Biochemist: The target is a DUF1871 domain-containing protein from Bacillaceae: MNSQEINLECVRLLNEWDPFSIGEGNYDTEIADILQAIHDVDLEDDLAASIQAIFEFSFEEKLPLEDCTAISHKLLSLKRNSSCSF

The starting nanobody, numbered sequentially along its chain, is: QVQLVESGGGLVQPGGSLRLSCAASGFTVSNARMYWVRQAPGKGPEWLSHMGRSGSRIKYTDSVKGRFTISRDNAKNTLYLQMNSLKPDDTAVYYCVARLSPFDDYLYWGQGTQVTVSS

Co-folded model of the target and the binder:
């Protein structure tokens, strides 16, 4: 996968995740912040903390850290798999 | 440059109402976390309420709950505080405050607007 394809897969994954059950397409701002965070951090725990902060900033509710860790693992796995496709 | 300009303060009798406005420039209010804070003479700041990007899950400090309402108009890039059933204890300088990013704790403050509740 190239960089644009990875970003599209991350967008798809995050919309399907829908952590507040408000429907797909309601997280555009948060997804944009997460896509930037993926490029800025390499550690799963750092990305999970960033995701938790992003959603709390927008929705005024702290997501469980274990849920943020689970989605971070999936997102970083997408990023790592792109380097295998050289 | 980021600016926050409060208006709508003044002198009002107990039981009266006022609507404060905070005109923002240099950023979009719907992308920020916006706060109302007041400081009465001789007291520390009291954080009244705030509104995040979604505009949901708004909470108020106990002293104003049920009387004050935070809102925003995204087309005008403006935050509001509707204040009803005003009491002498509500006398303070009211500040609009903004946090622009989930990754930065820096706070931008307006100049404040005076509200005086007296008969």

Structural biologist: Every structure and outcome we discuss is a prediction; nothing comes from binding measurements.

Biochemist: What does G55F+R99S+L100E do to the nanobody?

Structural biologist: It is predicted to diminish binding, so the starting design stays. Originally, R99 in CDR3 rests against target F57, which its neighbour L100 grazes, while G55 in CDR2 brushes target S58. The variant cannot be placed reliably on the target. Shortening residue 99 may uncover F57, but these edits cannot be judged separately.

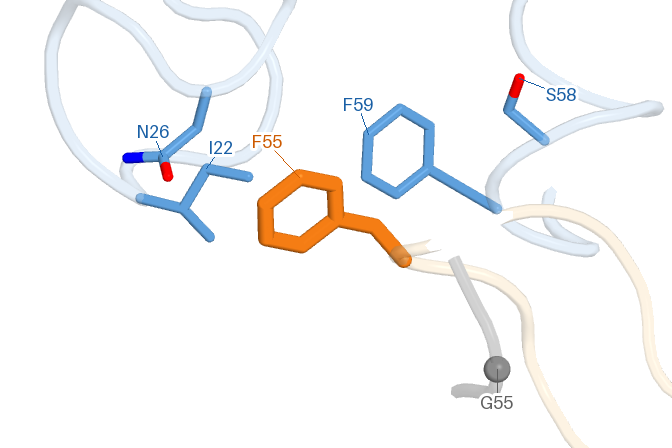
G55F laid onto the earlier pose near target I22, N26, S58 and F59, with the old side chain gray, the new one orange and target residues blue. Here and below, any dashes link polar atoms that lie close in one sampled model; the text follows the consensus of the predictions, so the two can differ.

Biochemist: What about R33N+G52R?

Structural biologist: The modelled interface improves, making this the best design so far. In CDR1, R33 forms a salt bridge with target E60 and a hydrogen bond to target E56's backbone. N33 instead bonds to the backbone of target F57, still lying against that residue. In CDR2, R52 replaces glycine's backbone hydrogen bond to target E60 with a salt bridge and contacts target S58, so the pair seems to hand E60 from one loop to another. Binder R53 also gains a salt bridge to target E30, while binder R57 leaves target F20.

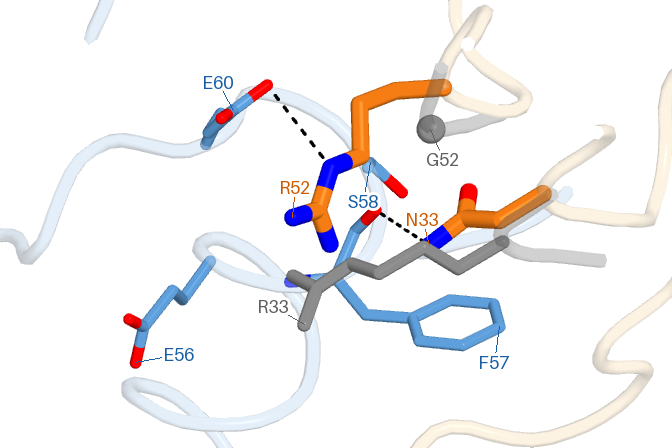
R33N+G52R with target E56, F57, S58 and E60.

Biochemist: And adding S56K+R99F to that?

Structural biologist: Predicted affinity is essentially unchanged, and neither edit is kept. K56 in CDR2 settles against target F59, which serine only skims, and F99 contacts target F57 as arginine does. Binder R52 gains a hydrogen bond to that residue's backbone. The contacts don't explain why these gains bring no net benefit.

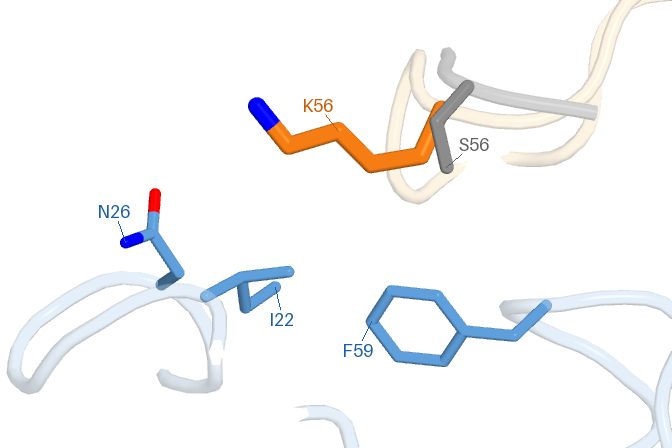
S56K with target I22, N26 and F59.

Biochemist: How does S30Q+R57N+L100Y fare?

Structural biologist: The predicted effect is strongly negative, with no dependable binding arrangement. Binder S30 and L100 hardly reach the target, but R57 in CDR2 bonds to target F59's backbone and forms a salt bridge with target E61. Asparagine lacks that reach and charge, which makes R57N a plausible, though unisolated, cause.

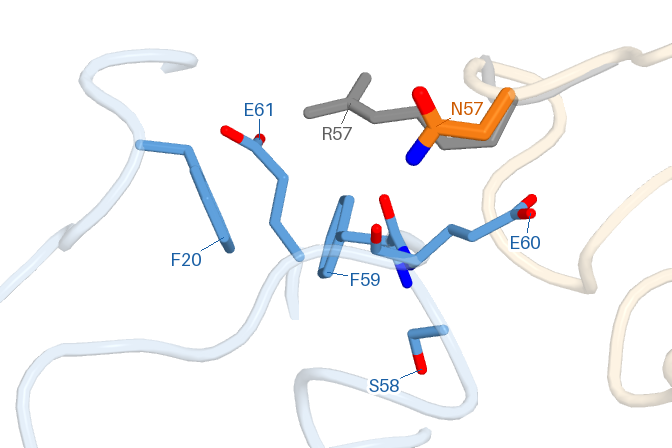
R57N laid onto the earlier pose, with target F20, S58, F59, E60 and E61.

Biochemist: What happens with N33H+R99Q?

Structural biologist: The modelled interface deteriorates sharply, and the nanobody's placement becomes uncertain. Both original residues lie against target F57. Histidine may fit the backbone hydrogen bond poorly, and glutamine may cover less of the ring; either or both could matter.

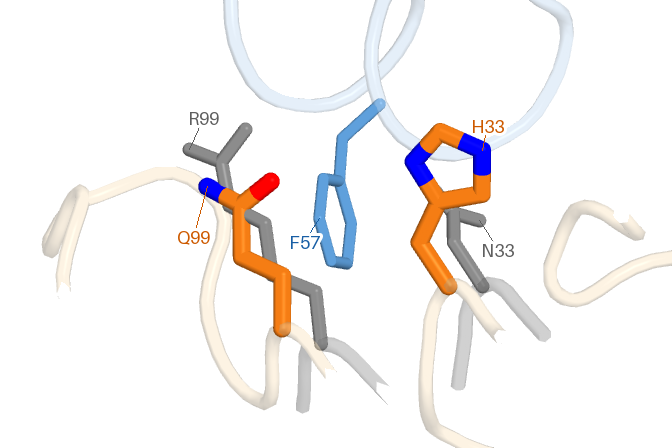
N33H+R99Q with target F57.

Biochemist: And R99P alone?

Structural biologist: Predicted affinity is much lower, and no convincing complex emerges. Proline probably cannot reproduce arginine's long contact with target F57. It also restricts the backbone and removes an amide hydrogen, which could distort the base of CDR3.

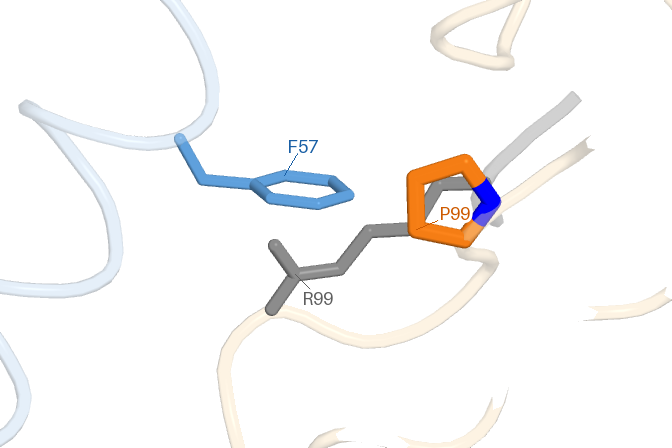
R99P with target F57.

Biochemist: What comes of S30R+S56K+L107E?

Structural biologist: It is predicted to boost binding, and all three edits carry forward. K56 lies against target I22 and F59, where serine only skims the latter; lysine's long hydrocarbon stem suits such nonpolar neighbours. Binder R52 again gains its bond to target F57's backbone. Binder residue 30 still only grazes target T29, and residue 107 in CDR3 has no lasting contact either way. Since S56K also appears in a neutral variant, it cannot simply take the credit.

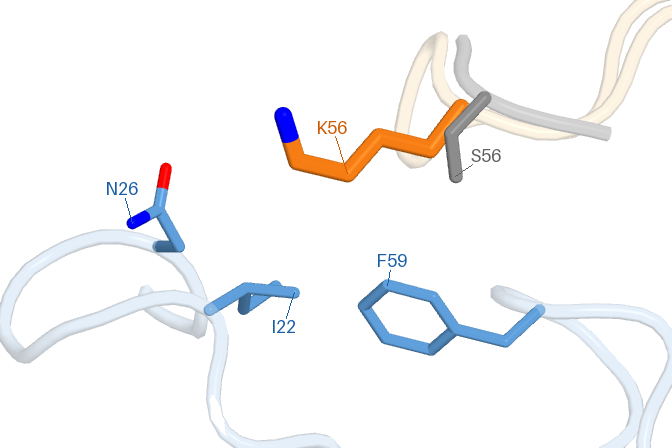
S56K beside target I22, N26 and F59.

Biochemist: How about K56Y+R57H+P102F?

Structural biologist: The modelled interface deteriorates greatly, and the nanobody shifts. In CDR3, F102 adds target A53 to proline's contacts with target I54 and F57. However, Y56 loses target I22 and F59, H57 lacks the salt bridge to target E61, and binder H50 loses its hydrogen bond to target E60. The disruption around CDR2 seems to outweigh the new contacts.

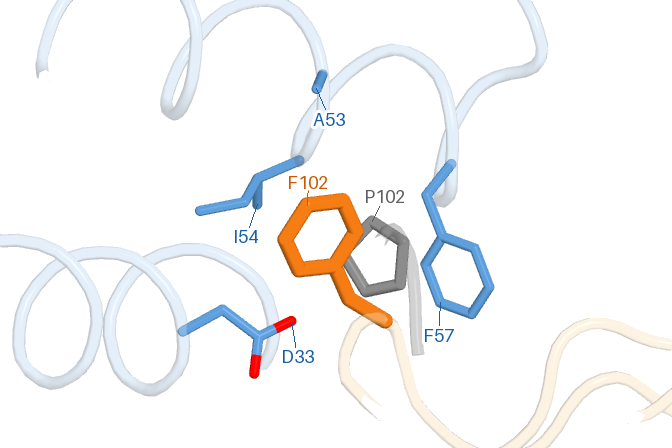
P102F with target D33, A53, I54 and F57.

Biochemist: What does F103M do?

Structural biologist: Predicted affinity is lower. F103 in CDR3 sits against S50 and I54 on a target helix, whereas methionine keeps only S50. Both side chains are hydrophobic, but a broad, rigid ring probably spans this surface better than a flexible chain.

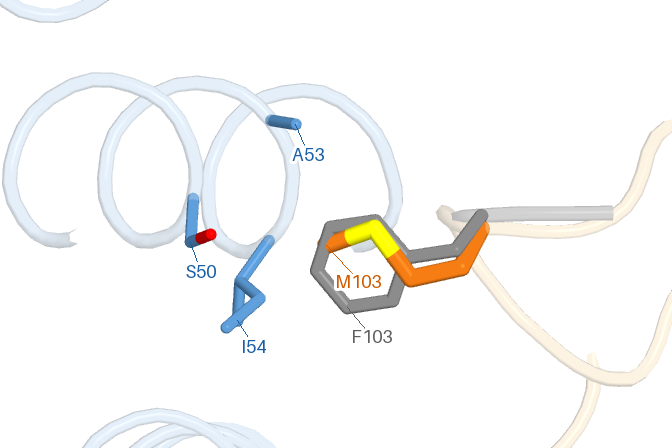
F103M with target S50, A53 and I54.

Biochemist: And R57Y?

Structural biologist: It is predicted to diminish binding greatly. The salt bridge to target E61 and the bond to target F59's backbone disappear. Tyrosine instead meets target I22 and N26, bonding to the former's backbone, as the nanobody moves. Binder H50 and R52 lose hydrogen bonds too, and new contacts elsewhere apparently don't compensate. This suggests that R57 helps hold the whole loop in register.

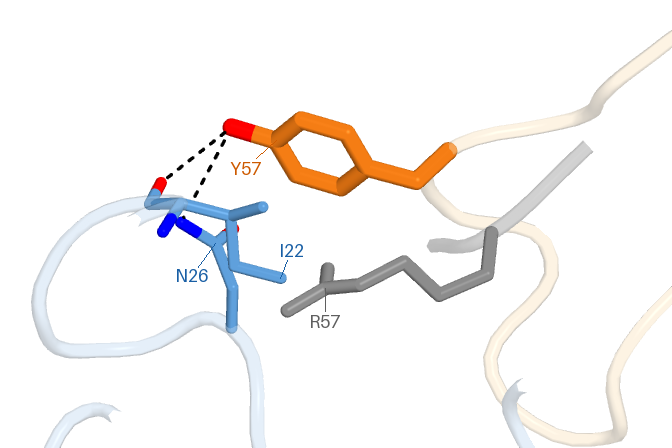
R57Y with target I22 and N26, the old binder laid onto the new pose.

Biochemist: What is the result of R53L+S54N+S101W?

Structural biologist: The predicted effect is strongly negative, leaving no trustworthy pose. In CDR2, R53 forms salt bridges with target E30 and D33, and both it and S54 hydrogen-bond to target S58. Leucine cannot supply those polar interactions. Tryptophan might also crowd target F57, which binder S101 just brushes, but the individual contributions are unresolved.

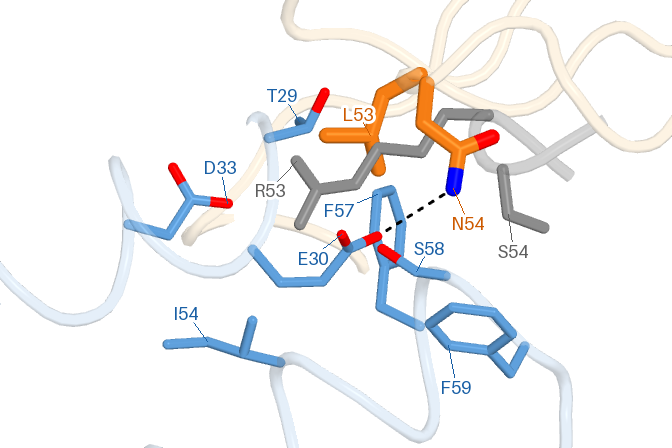
R53L+S54N with target T29, E30, D33, I54, F57, S58 and F59.

Biochemist: What if R52G restores the original glycine?

Structural biologist: Predicted affinity is far lower. Glycine merely grazes target S58, losing the salt bridge to target E60 and the bond to target F57's backbone. With asparagine now at binder position 33, the starting design's salt bridge is also absent, which may deepen the loss.

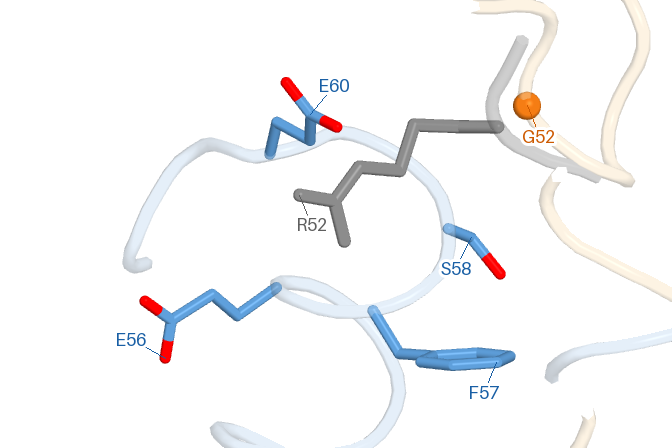
R52G with target E56, F57, S58 and E60.

Biochemist: How does R57L compare with the best design so far?

Structural biologist: The modelled interface deteriorates severely, with no reliable placement. Leucine offers nonpolar surface, but its side chain can neither pair with target E61 nor bond to target F59's backbone. Together with R57Y, this suggests that packing alone is not enough here.

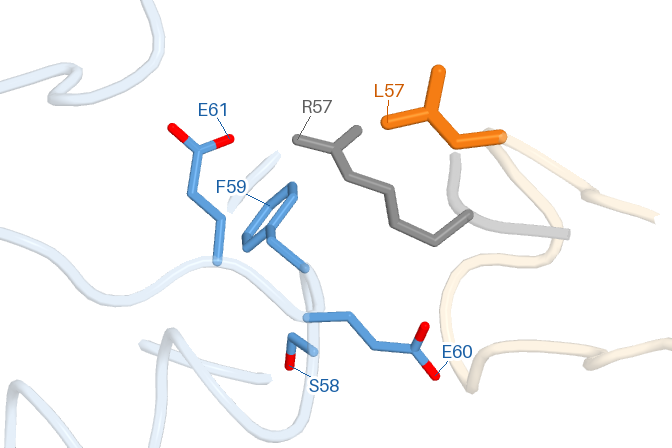
R57L with target S58, F59, E60 and E61.

Biochemist: And R52F?

Structural biologist: It is predicted to diminish binding sharply. Phenylalanine still lies against target S58 and E60, but arginine's salt bridge and backbone hydrogen bond vanish, as does binder H50's bond to E60. Filling the space apparently cannot replace those polar interactions.

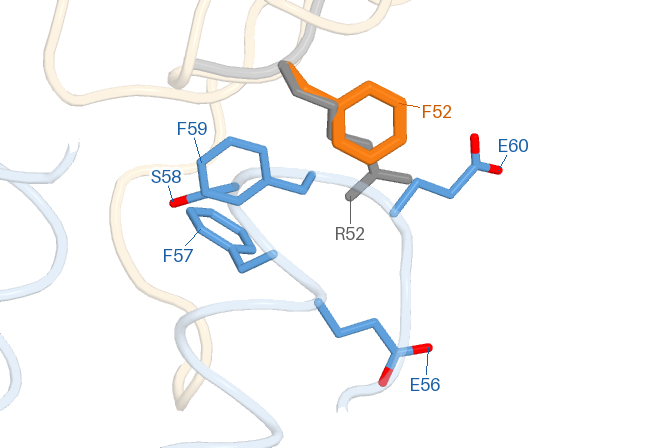
R52F with target E56, F57, S58, F59 and E60.

Biochemist: What about R52G+Y106R?

Structural biologist: Predicted affinity is much lower. Glycine again gives up the links to target F57 and E60, and binder R53 loses its salt bridge to target E30. Position 106 in CDR3 makes no persistent contact as either residue. Net charge is preserved, so where the charge sits seems to be what counts.

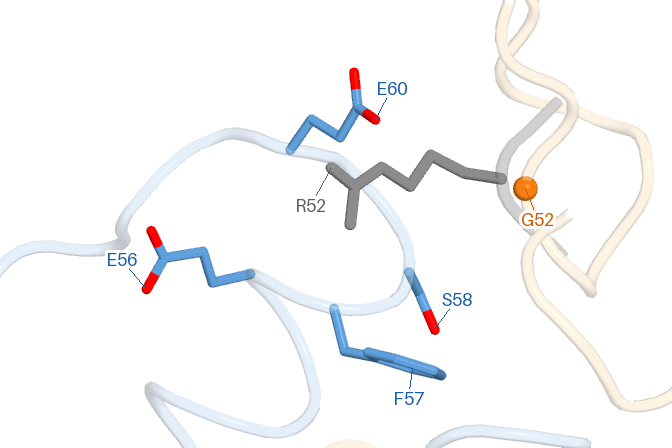
R52G beside target E56, F57, S58 and E60.

Biochemist: What does R99F do by itself?

Structural biologist: The predicted effect is positive, giving a new best design so far. Phenylalanine keeps the contact with target F57, and binder F103 now also reaches target A53. An aromatic partner may suit F57 better than a charged one and help seat CDR3. The same edit brings no gain alongside S56K in an earlier background, a difference the contacts don't clearly explain.

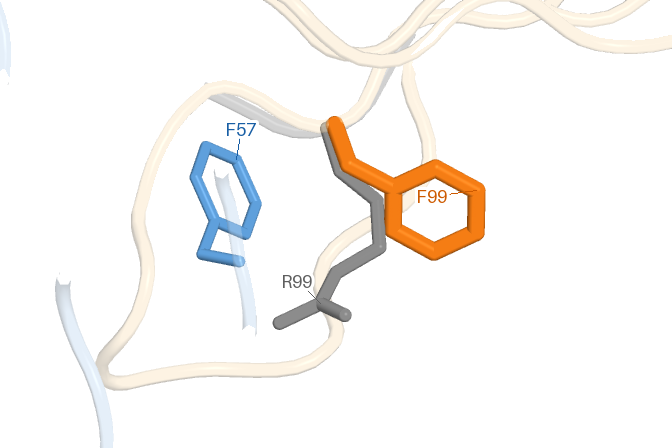
R99F with target F57.

Biochemist: And N33S+K56N+L100V?

Structural biologist: The modelled interface deteriorates greatly. S33 still touches target F57 but loses the backbone hydrogen bond, N56 leaves target I22 and F59, and V100 stays as peripheral as leucine. Binder R53 and S54 also lose polar links to target E30 and S58, respectively. Shorter side chains at binder positions 33 and 56 may loosen the network, though neither edit is isolated.

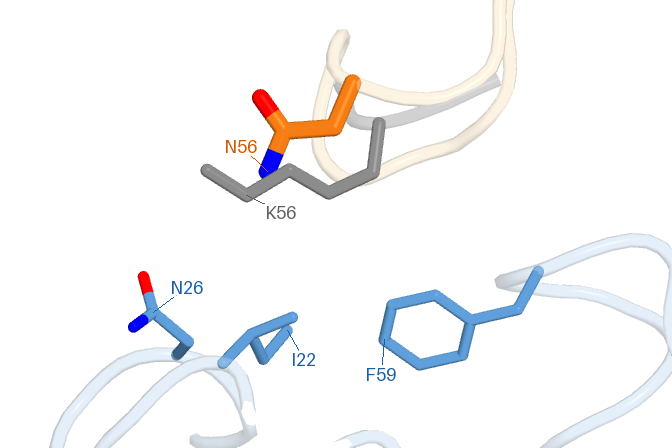
K56N with target I22, N26 and F59.

Biochemist: Which design comes out best overall?

Structural biologist: The one carrying S30R+R33N+G52R+S56K+R99F+L107E, with a confidently modelled interface and far higher predicted affinity than the start: QVQLVESGGGLVQPGGSLRLSCAASGFTVRNANMYWVRQAPGKGPEWLSHMRRSGKRIKYTDSVKGRFTISRDNAKNTLYLQMNSLKPDDTAVYYCVAFLSPFDDYEYWGQGTQVTVSS

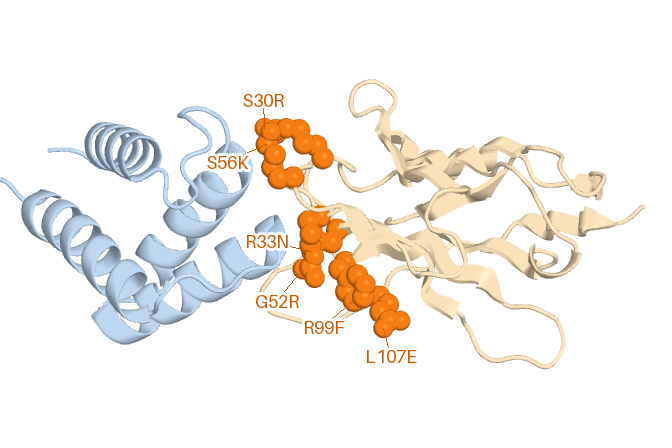
The whole final complex, with the target pale blue, the binder pale orange and side chains that differ from the start as orange spheres.

Biochemist: So what does this target want from a binder?

Structural biologist: The predictions favor long, positive CDR2 side chains facing its acidic residues: R52 and K59 at target E60, R57 at target E61, and R53 at target E30 and D33. Single edits support R52 and R57 most directly. Those two, with binder N33 and S54, also hydrogen-bond to the target's backbone from F57 to F59, while binder K56 covers target I22 and F59.

In CDR3, they favor rings against the target's helix: F99 on target F57, P102 on target I54 and F57, and F103 across target S50, A53 and I54. They disfavor trading binder arginines 52 and 57 for uncharged residues, even bulky ones, moving that charge away from its partner, putting proline at 99, or replacing the ring at 103 with methionine.